# Mutating a Minibinder Against a Bacterial CheW-like Domain

An isoleucine on a β-strand marked the binding site of the target, a bacterial CheW-like domain-containing protein. A loop and both helices of a 70-residue minibinder converged on it. All structures and effects described here were predicted by computer, not measured, and real binding may differ.

Target sequence: MAPSKETLNSELILNELKLRQRSKEIVDVEEERVKVVVFTCCGNRYAFYGEDVREFIPNCEISWVPGLPDYLPGLINVRGDIESVIDITPFLGEGKKEAFRGLVAMAVREDFRSGVMIDSIEDVVDVPAGSIKPPLSTLSGAARELVAGELEYEGALVPLLDLGKLGAKITL

Starting binder: QRNLGGFSEARFESLLSFLVRALSRHFRQQVAAAGLPFTAEQEAELRRRVEAFEPAFERTVIEPLERAAQ

This is the structural model for those sequences.
């Protein structure tokens, strides 16, 4: 018995939806996506690439070492590994510095390895790499030196910080 | 072959090198901000600061690790 017109139309619609879904899946697989960690510092939102952050460490206590600049207050102990910690607020420009809450993002990229003091973790998101745009010309001059790009998050632009530029700012 | 509770000698040297470079960069920036050239006298002062820093760094790193190993 041949299928009715109505049955055949339904099968064509379903096949068309499957073809659209496969086409979208193929495009999505070929589109490069990156993981981004959104955090707060000085009452503002910033981001790192997710691949640059090994972990977040709560309740850190900093061991002070004399002679370092104020943006390198000292060392932390991470399960027997001794790491430096960086206060990035002097490099971000305007914003109200808050008291350190003990939260550190362990940041690692190529030759750079240090803890970074942050106020809170907001989110970890996957975004298309193409959605990360060049930084706006209105970004402060100090922060612009550290930014790889900007992404839209919850209706606002969030600066994506470049660990390579941060390391160069501190050591070169 | 030093055992520092998982903190290798290579990591110790890498961390020290990073911090010395940061200290040195900061001192040079202060001299530049004052409008001064980097003279032999300023090189000698930087050397003194690095020499004072290294033992303080070692005490901060080594002393807690030795206590944990006992």
């Amino acid at each position: 018995m041949a299928p009715s017109k109505e049955t055949l139309n339904s099968e064509l619609i379903l096949n068309e939806l499957k073809l659209r879904q496969r086409s979208k899946e193929i495009v999505d697989v070929e589109e490069e996506r990156v993981k981004v960690v959104v955090f707060t510092c000085c009452g503002n939102r910033y981001a790192f690439y997710g691949e640059d952050v090994r972990e977040f460490i709560p309740n850190c206590e900093i061991s002070w070492v004399p002679g370092l600049p104020d943006y390198l207050p000292g060392l932390i102990n991470v399960r027997g590994d001794i790491e430096s910690v960086i206060d990035i607020t002097p490099f971000l420009g305007e914003g109200k510095k808050e008291a350190f809450r003990g939260l550190v993002a362990m940041a690692v990229r190529e030759d750079f390895r240090s803890g970074v003091m942050i106020d809170s973790i907001e989110d970890v998101v996957d975004v298309p790499a193409g959605s990360i745009k060049p930084p706006l010309s209105t970004l402060s001059g100090a922060a612009r030196e550290l930014v790889a790009g900007e992404l839209e998050y919850e209706g606002a632009l969030v600066p994506l910080l470049d660990l390579g530029k941060l390391g160069a700012k501190i050591t070169l | 072959q030093r055992n520092l509770g998982g903190f290798s000698e290579a990591r110790f040297e890498s961390l020290l090198s990073f911090l010395v470079r940061a200290l040195s960069r900061h001192f040079r920036q202060q001299v530049a901000a004052a409008g001064l050239p980097f003279t032999a006298e300023q090189e000698a002062e930087l050397r003194r600061r690095v020499e004072a820093f290294e033992p303080a760094f070692e005490r901060t790193v080594i002393e807690p690790l030795e206590r944990a190993a006992q």

Each candidate was made from, and compared with, the best design so far, called the parent.

## 1. F7Y

Binder F7, in a loop, rested against target D81 and that isoleucine, I82. Carrying F7Y, the modelled complex appeared about as stable as the parent's, and F7 stayed. Tyrosine kept both contacts and hydrogen-bonded to the I82 backbone, perhaps only replacing a bond to water.

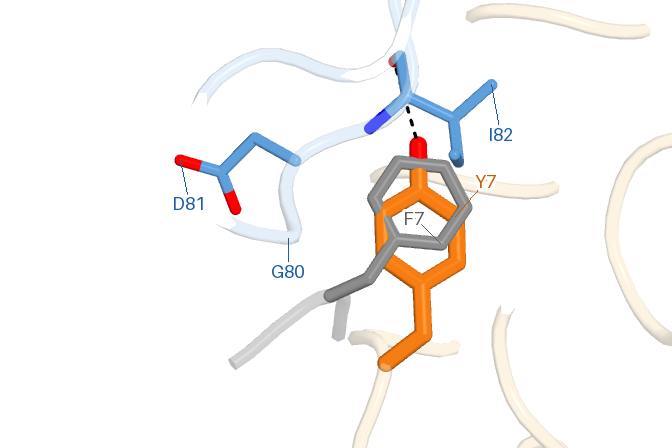
F7Y beside target G80, D81 and I82, with the old side chain gray, the new one orange and target residues blue. These views use one predicted model apiece and draw its polar contacts as dashes; the discussion ignores those that don't recur across predictions.

## 2. L15R

L15, in the binder's first helix, lay against target I82 and S84. Bearing L15R, the binder was predicted to bind far less strongly, and the mutation was dropped. No reliable bound arrangement emerged. A long, charged side chain was probably costly to bury where leucine had fitted.

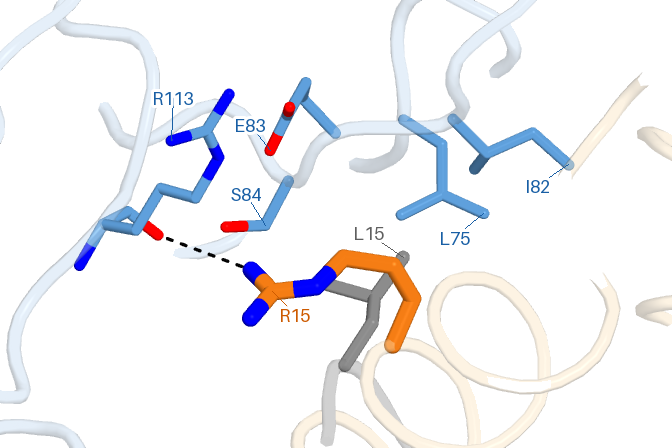
L15R with target L75, I82, E83, S84 and R113.

## 3. T60V

T60, in the binder's second helix, touched target S63, V65 and L75. With T60V, the predicted hold on the target tightened, and this candidate became the parent. Valine met the same residues, so the contacts did not explain the gain. Exchanging a hydroxyl for a methyl group may have steadied the helix, which threonine suits poorly.

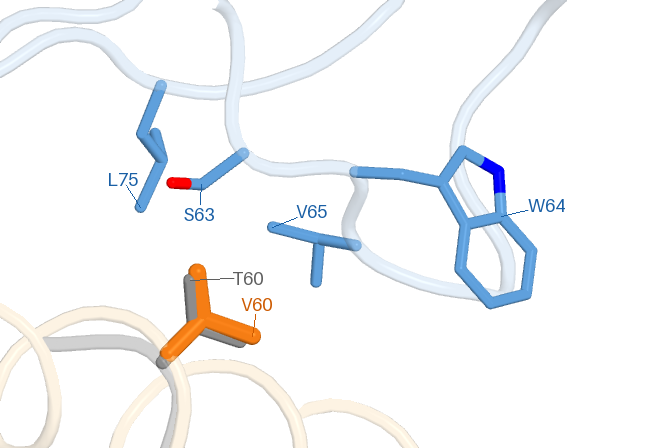
T60V with target S63, W64, V65 and L75.

## 4. P64M

A turn farther along, binder P64 only grazed target S63 and N77. Placed in the parent, P64M shifted predicted binding favorably and was carried forward with T60V. Methionine spread across target S63, L75, I76, N77 and I82, while binder V60 gave up S63 and L75. The longer side chain probably covered unused surface, and removing proline may also have relieved helical strain.

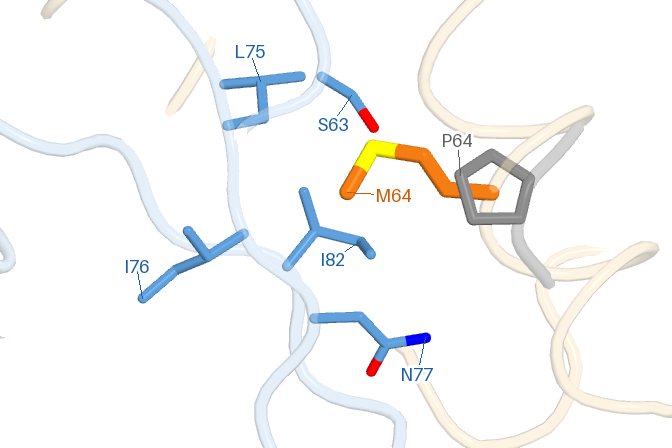
P64M with target S63, L75, I76, N77 and I82.

## 5. L19K

Binder L19, in the first helix, nestled against target L68 and L72. Carrying L19K, the modelled complex appeared far less stable than the parent's, so leucine stayed. Lysine lost L72 and hydrogen-bonded to target S84 and the backbones of G74 and V85. Other contacts shifted too, with binder V61 leaving target I82. The new bonds probably could not repay the cost of burying a charge among leucines.

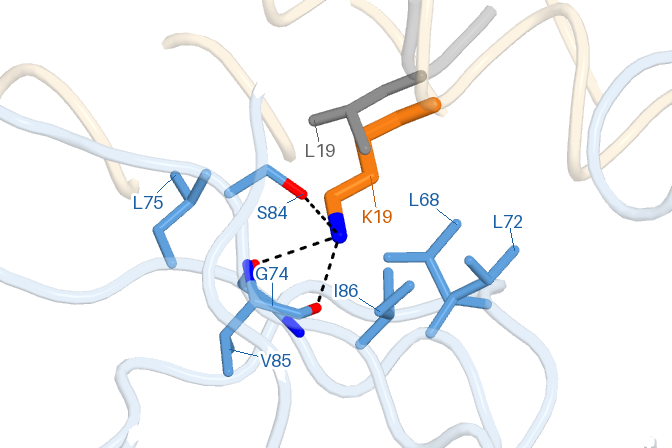
L19K with target L68, L72, G74, S84 and V85.

## 6. F7W

The binder's loop still presented F7 to target D81 and I82. Bearing F7W, the binder was predicted to bind with about unchanged strength, and the parent was retained. Tryptophan kept both contacts and hydrogen-bonded to D81, which also gained a salt bridge with binder R11. As with tyrosine, competition from water may have made the polar additions worth little.

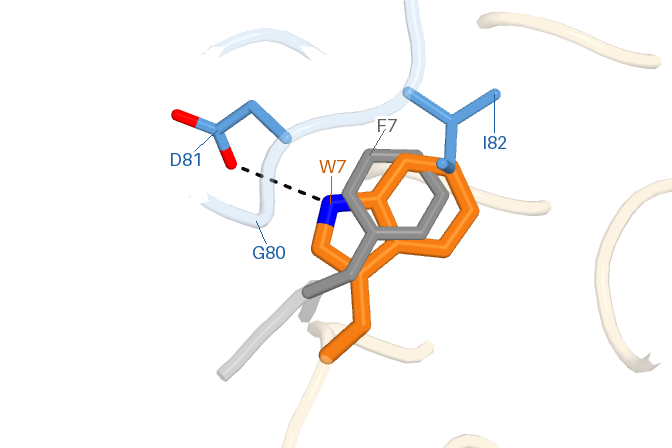
F7W with target G80, D81 and I82.

## 7. V61K

Binder V61, in the second helix, leaned on target I82. With V61K, the predicted hold loosened, and the mutation was discarded. Lysine scarcely reached I82, and binder F7 lost target D81 and I82, although binder F12 now met I82. The charge likely disturbed the nonpolar cluster around that isoleucine.

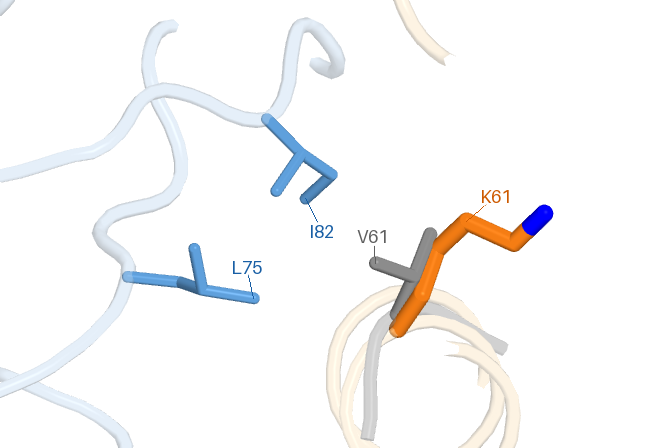
V61K with target L75 and I82.

## 8. R67Y

Late in the second helix, binder R67 merely brushed target S63. R67Y left predicted binding about where it was and was not adopted. Tyrosine found no lasting target contact, suggesting that this position lay outside the working interface.

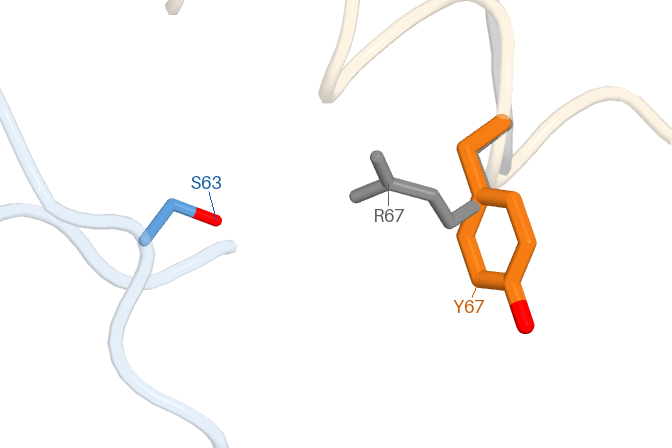
R67Y with target S63.

## 9. L19M

L19M put an unbranched, nonpolar side chain where the binder's leucine met target L68 and L72. The modelled complex appeared less stable than the parent's, and L19 remained. Methionine kept those partners and added target L75 and S84, while binder L15 and F18 also gained contacts. It may have fitted less snugly than leucine or paid more to immobilize its flexible chain.

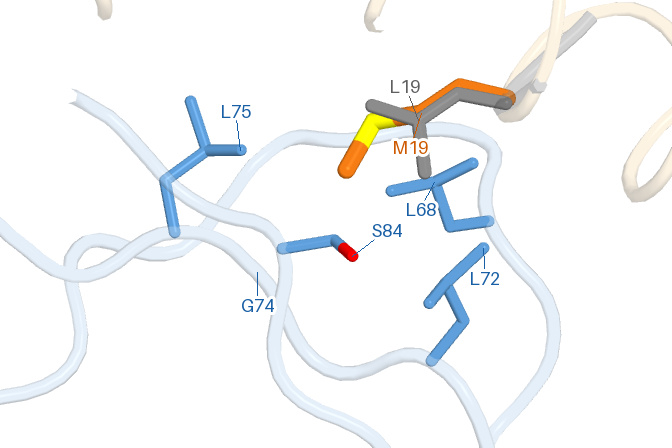
L19M with target L68, L72, L75 and S84.

## 10. F57M

Binder F57, in the second helix, sat against target L75. Bearing F57M, the binder was expected to bind about as strongly, and the parent stood. Methionine only skimmed target V65 and L75, so the ring's closer contact apparently contributed little.

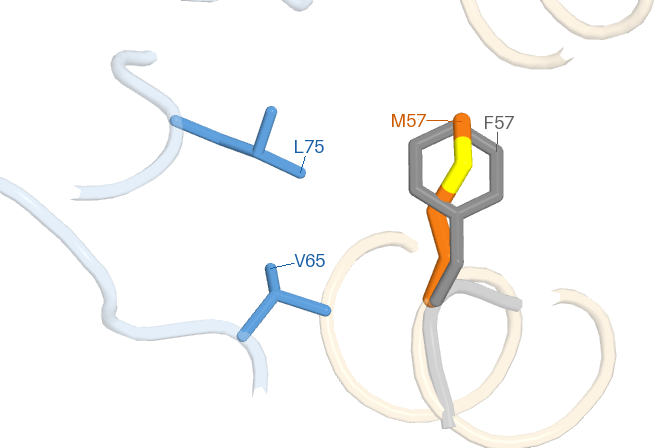
F57M with target V65 and L75.

## 11. F18W

Binder F18, in the first helix, contacted target F112, I170 and T171. With F18W, the predicted hold was essentially unchanged, and F18 was kept. Tryptophan added target L72 to those partners, while binder L15 lost target S84. Gain and loss may have cancelled.

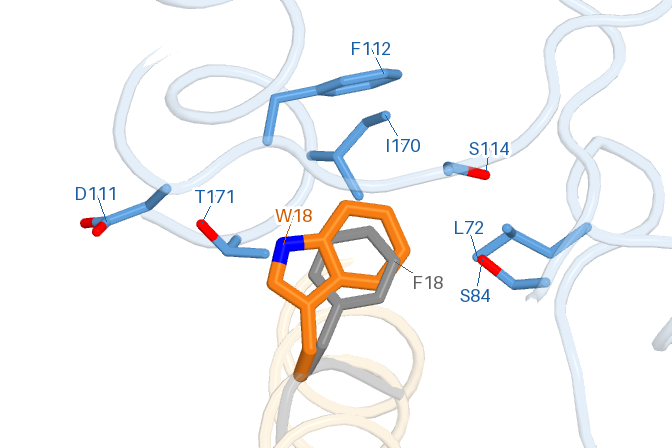
F18W with target L72, S84, F112, I170 and T171.

## 12. R21L

Binder R21, also in the first helix, lay along target T171. Introduced into the parent, R21L left computed binding much as before and was set aside. Leucine touched T171 too, suggesting that this contact relied on arginine's carbon chain rather than its charge.

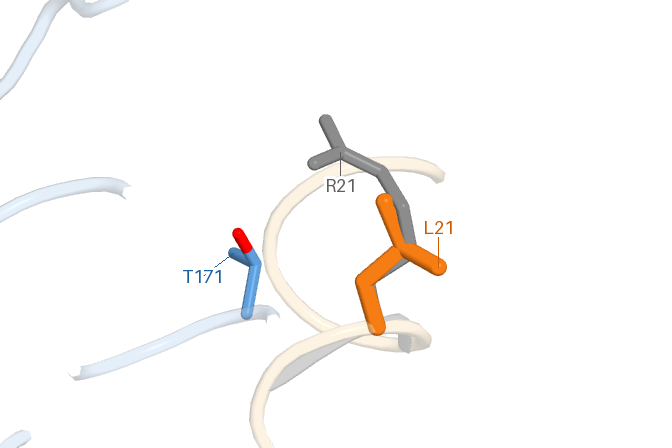
R21L with target T171.

## 13. L19F

L19F placed an aromatic ring where the binder's leucine touched target L68 and L72. Carrying it, the modelled complex appeared less stable, and the parent was kept. Phenylalanine retained both partners and reached target L75 and S84, while binder F18 gained target L72 and S84. As with methionine, broader contact did not help, which suggested that leucine's shape mattered alongside its nonpolar character.

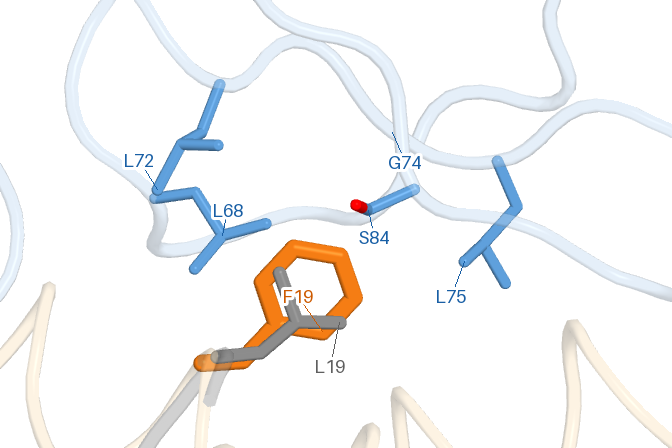
L19F with target L68, L72, L75 and S84.

## 14. V61F

V61F enlarged the binder's valine that rested on target I82. Bearing this mutation, the binder was predicted to bind less strongly, so valine stayed. The ring still touched I82 and found no new partner, leaving the loss unexplained by contacts. Since lysine also fared worse, space here may have been limited.

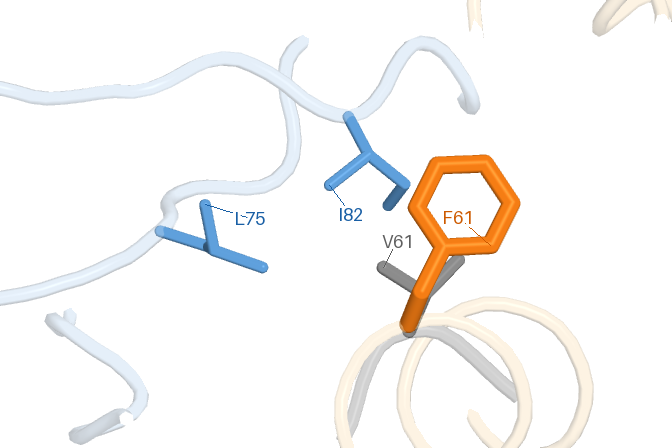
V61F with target L75 and I82.

## 15. A22N

Binder A22, in the first helix, lightly touched target P69, Y71, L72, I170 and T171. With A22N, the predicted hold loosened, and alanine was retained. Asparagine pressed against Y71, L72 and I170, hydrogen-bonding to Y71 and the I170 backbone. Binder R21 and R25 stopped lying against target T171, although R21 gained a hydrogen bond to its backbone. The larger, polar group may have crowded a mostly nonpolar recess.

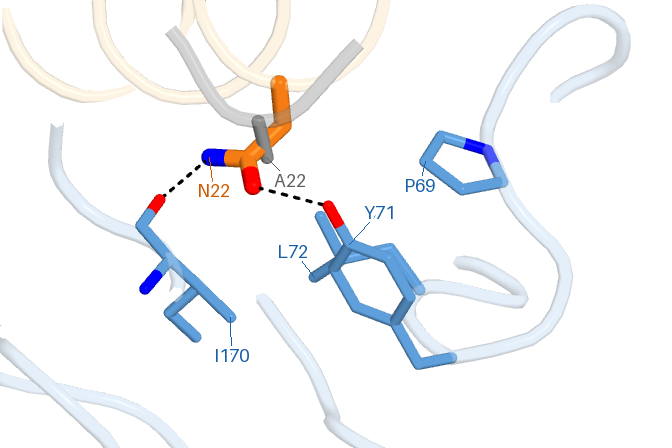
A22N with target P69, Y71, L72 and I170.

## 16. V60Q

In the parent, binder V60 rested on target V65 alone. V60Q left predicted binding roughly where it was and was not carried forward. Glutamine touched target S63 and V65 and hydrogen-bonded to the backbone of target W64. A polar residue was thus tolerated, at least alongside binder M64, perhaps because glutamine suits a helix and could reach a bonding partner.

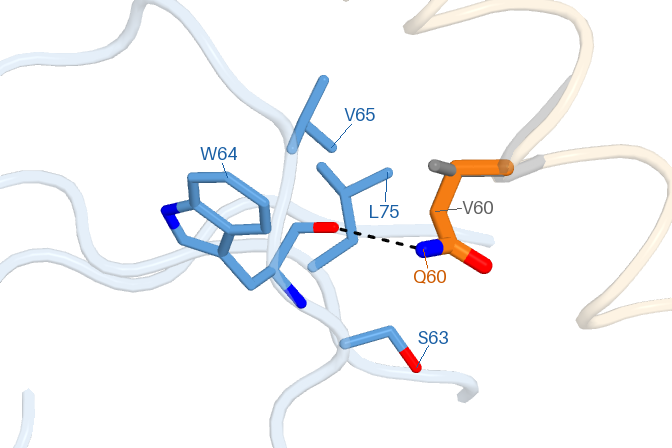
V60Q with target S63, W64, V65 and L75.

## The final design and the target's preferences

The best design was T60V+P64M, predicted to bind far better than the starting binder.

Final binder: QRNLGGFSEARFESLLSFLVRALSRHFRQQVAAAGLPFTAEQEAELRRRVEAFEPAFERVVIEMLERAAQ

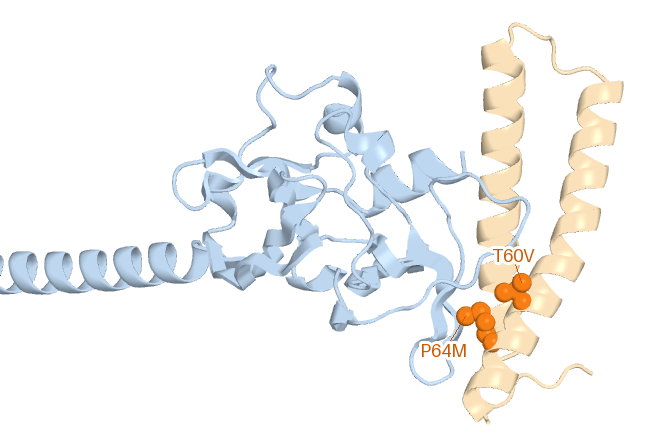
The final complex, with the target pale blue, the binder pale orange and the T60V+P64M side chains as orange spheres.

The predictions favored well-fitted nonpolar side chains at the heart of the interface. In the binder's first helix, these were L15 against target I82 and S84, and L19 against target L68 and L72, with a small alanine at binder position 22. In the second helix, they were compact V61 against target I82, and M64 reaching from target S63 to I82. At binder position 60, valine outperformed threonine, and glutamine later matched valine.

Elsewhere the binder had more latitude. Positions 7 and 18 accepted other aromatic rings, 21 accepted leucine, 57 methionine and 67 tyrosine. Binder R11 formed a salt bridge with target E83, while binder R25 and H26 hydrogen-bonded to the target's K169 backbone and Y71, respectively, but these positions went untested.

Above all, the predictions argued against positive charge at binder positions 15 and 19. They also disfavored methionine or phenylalanine at 19, lysine or phenylalanine at 61, and asparagine at 22, even where the replacement made additional contacts.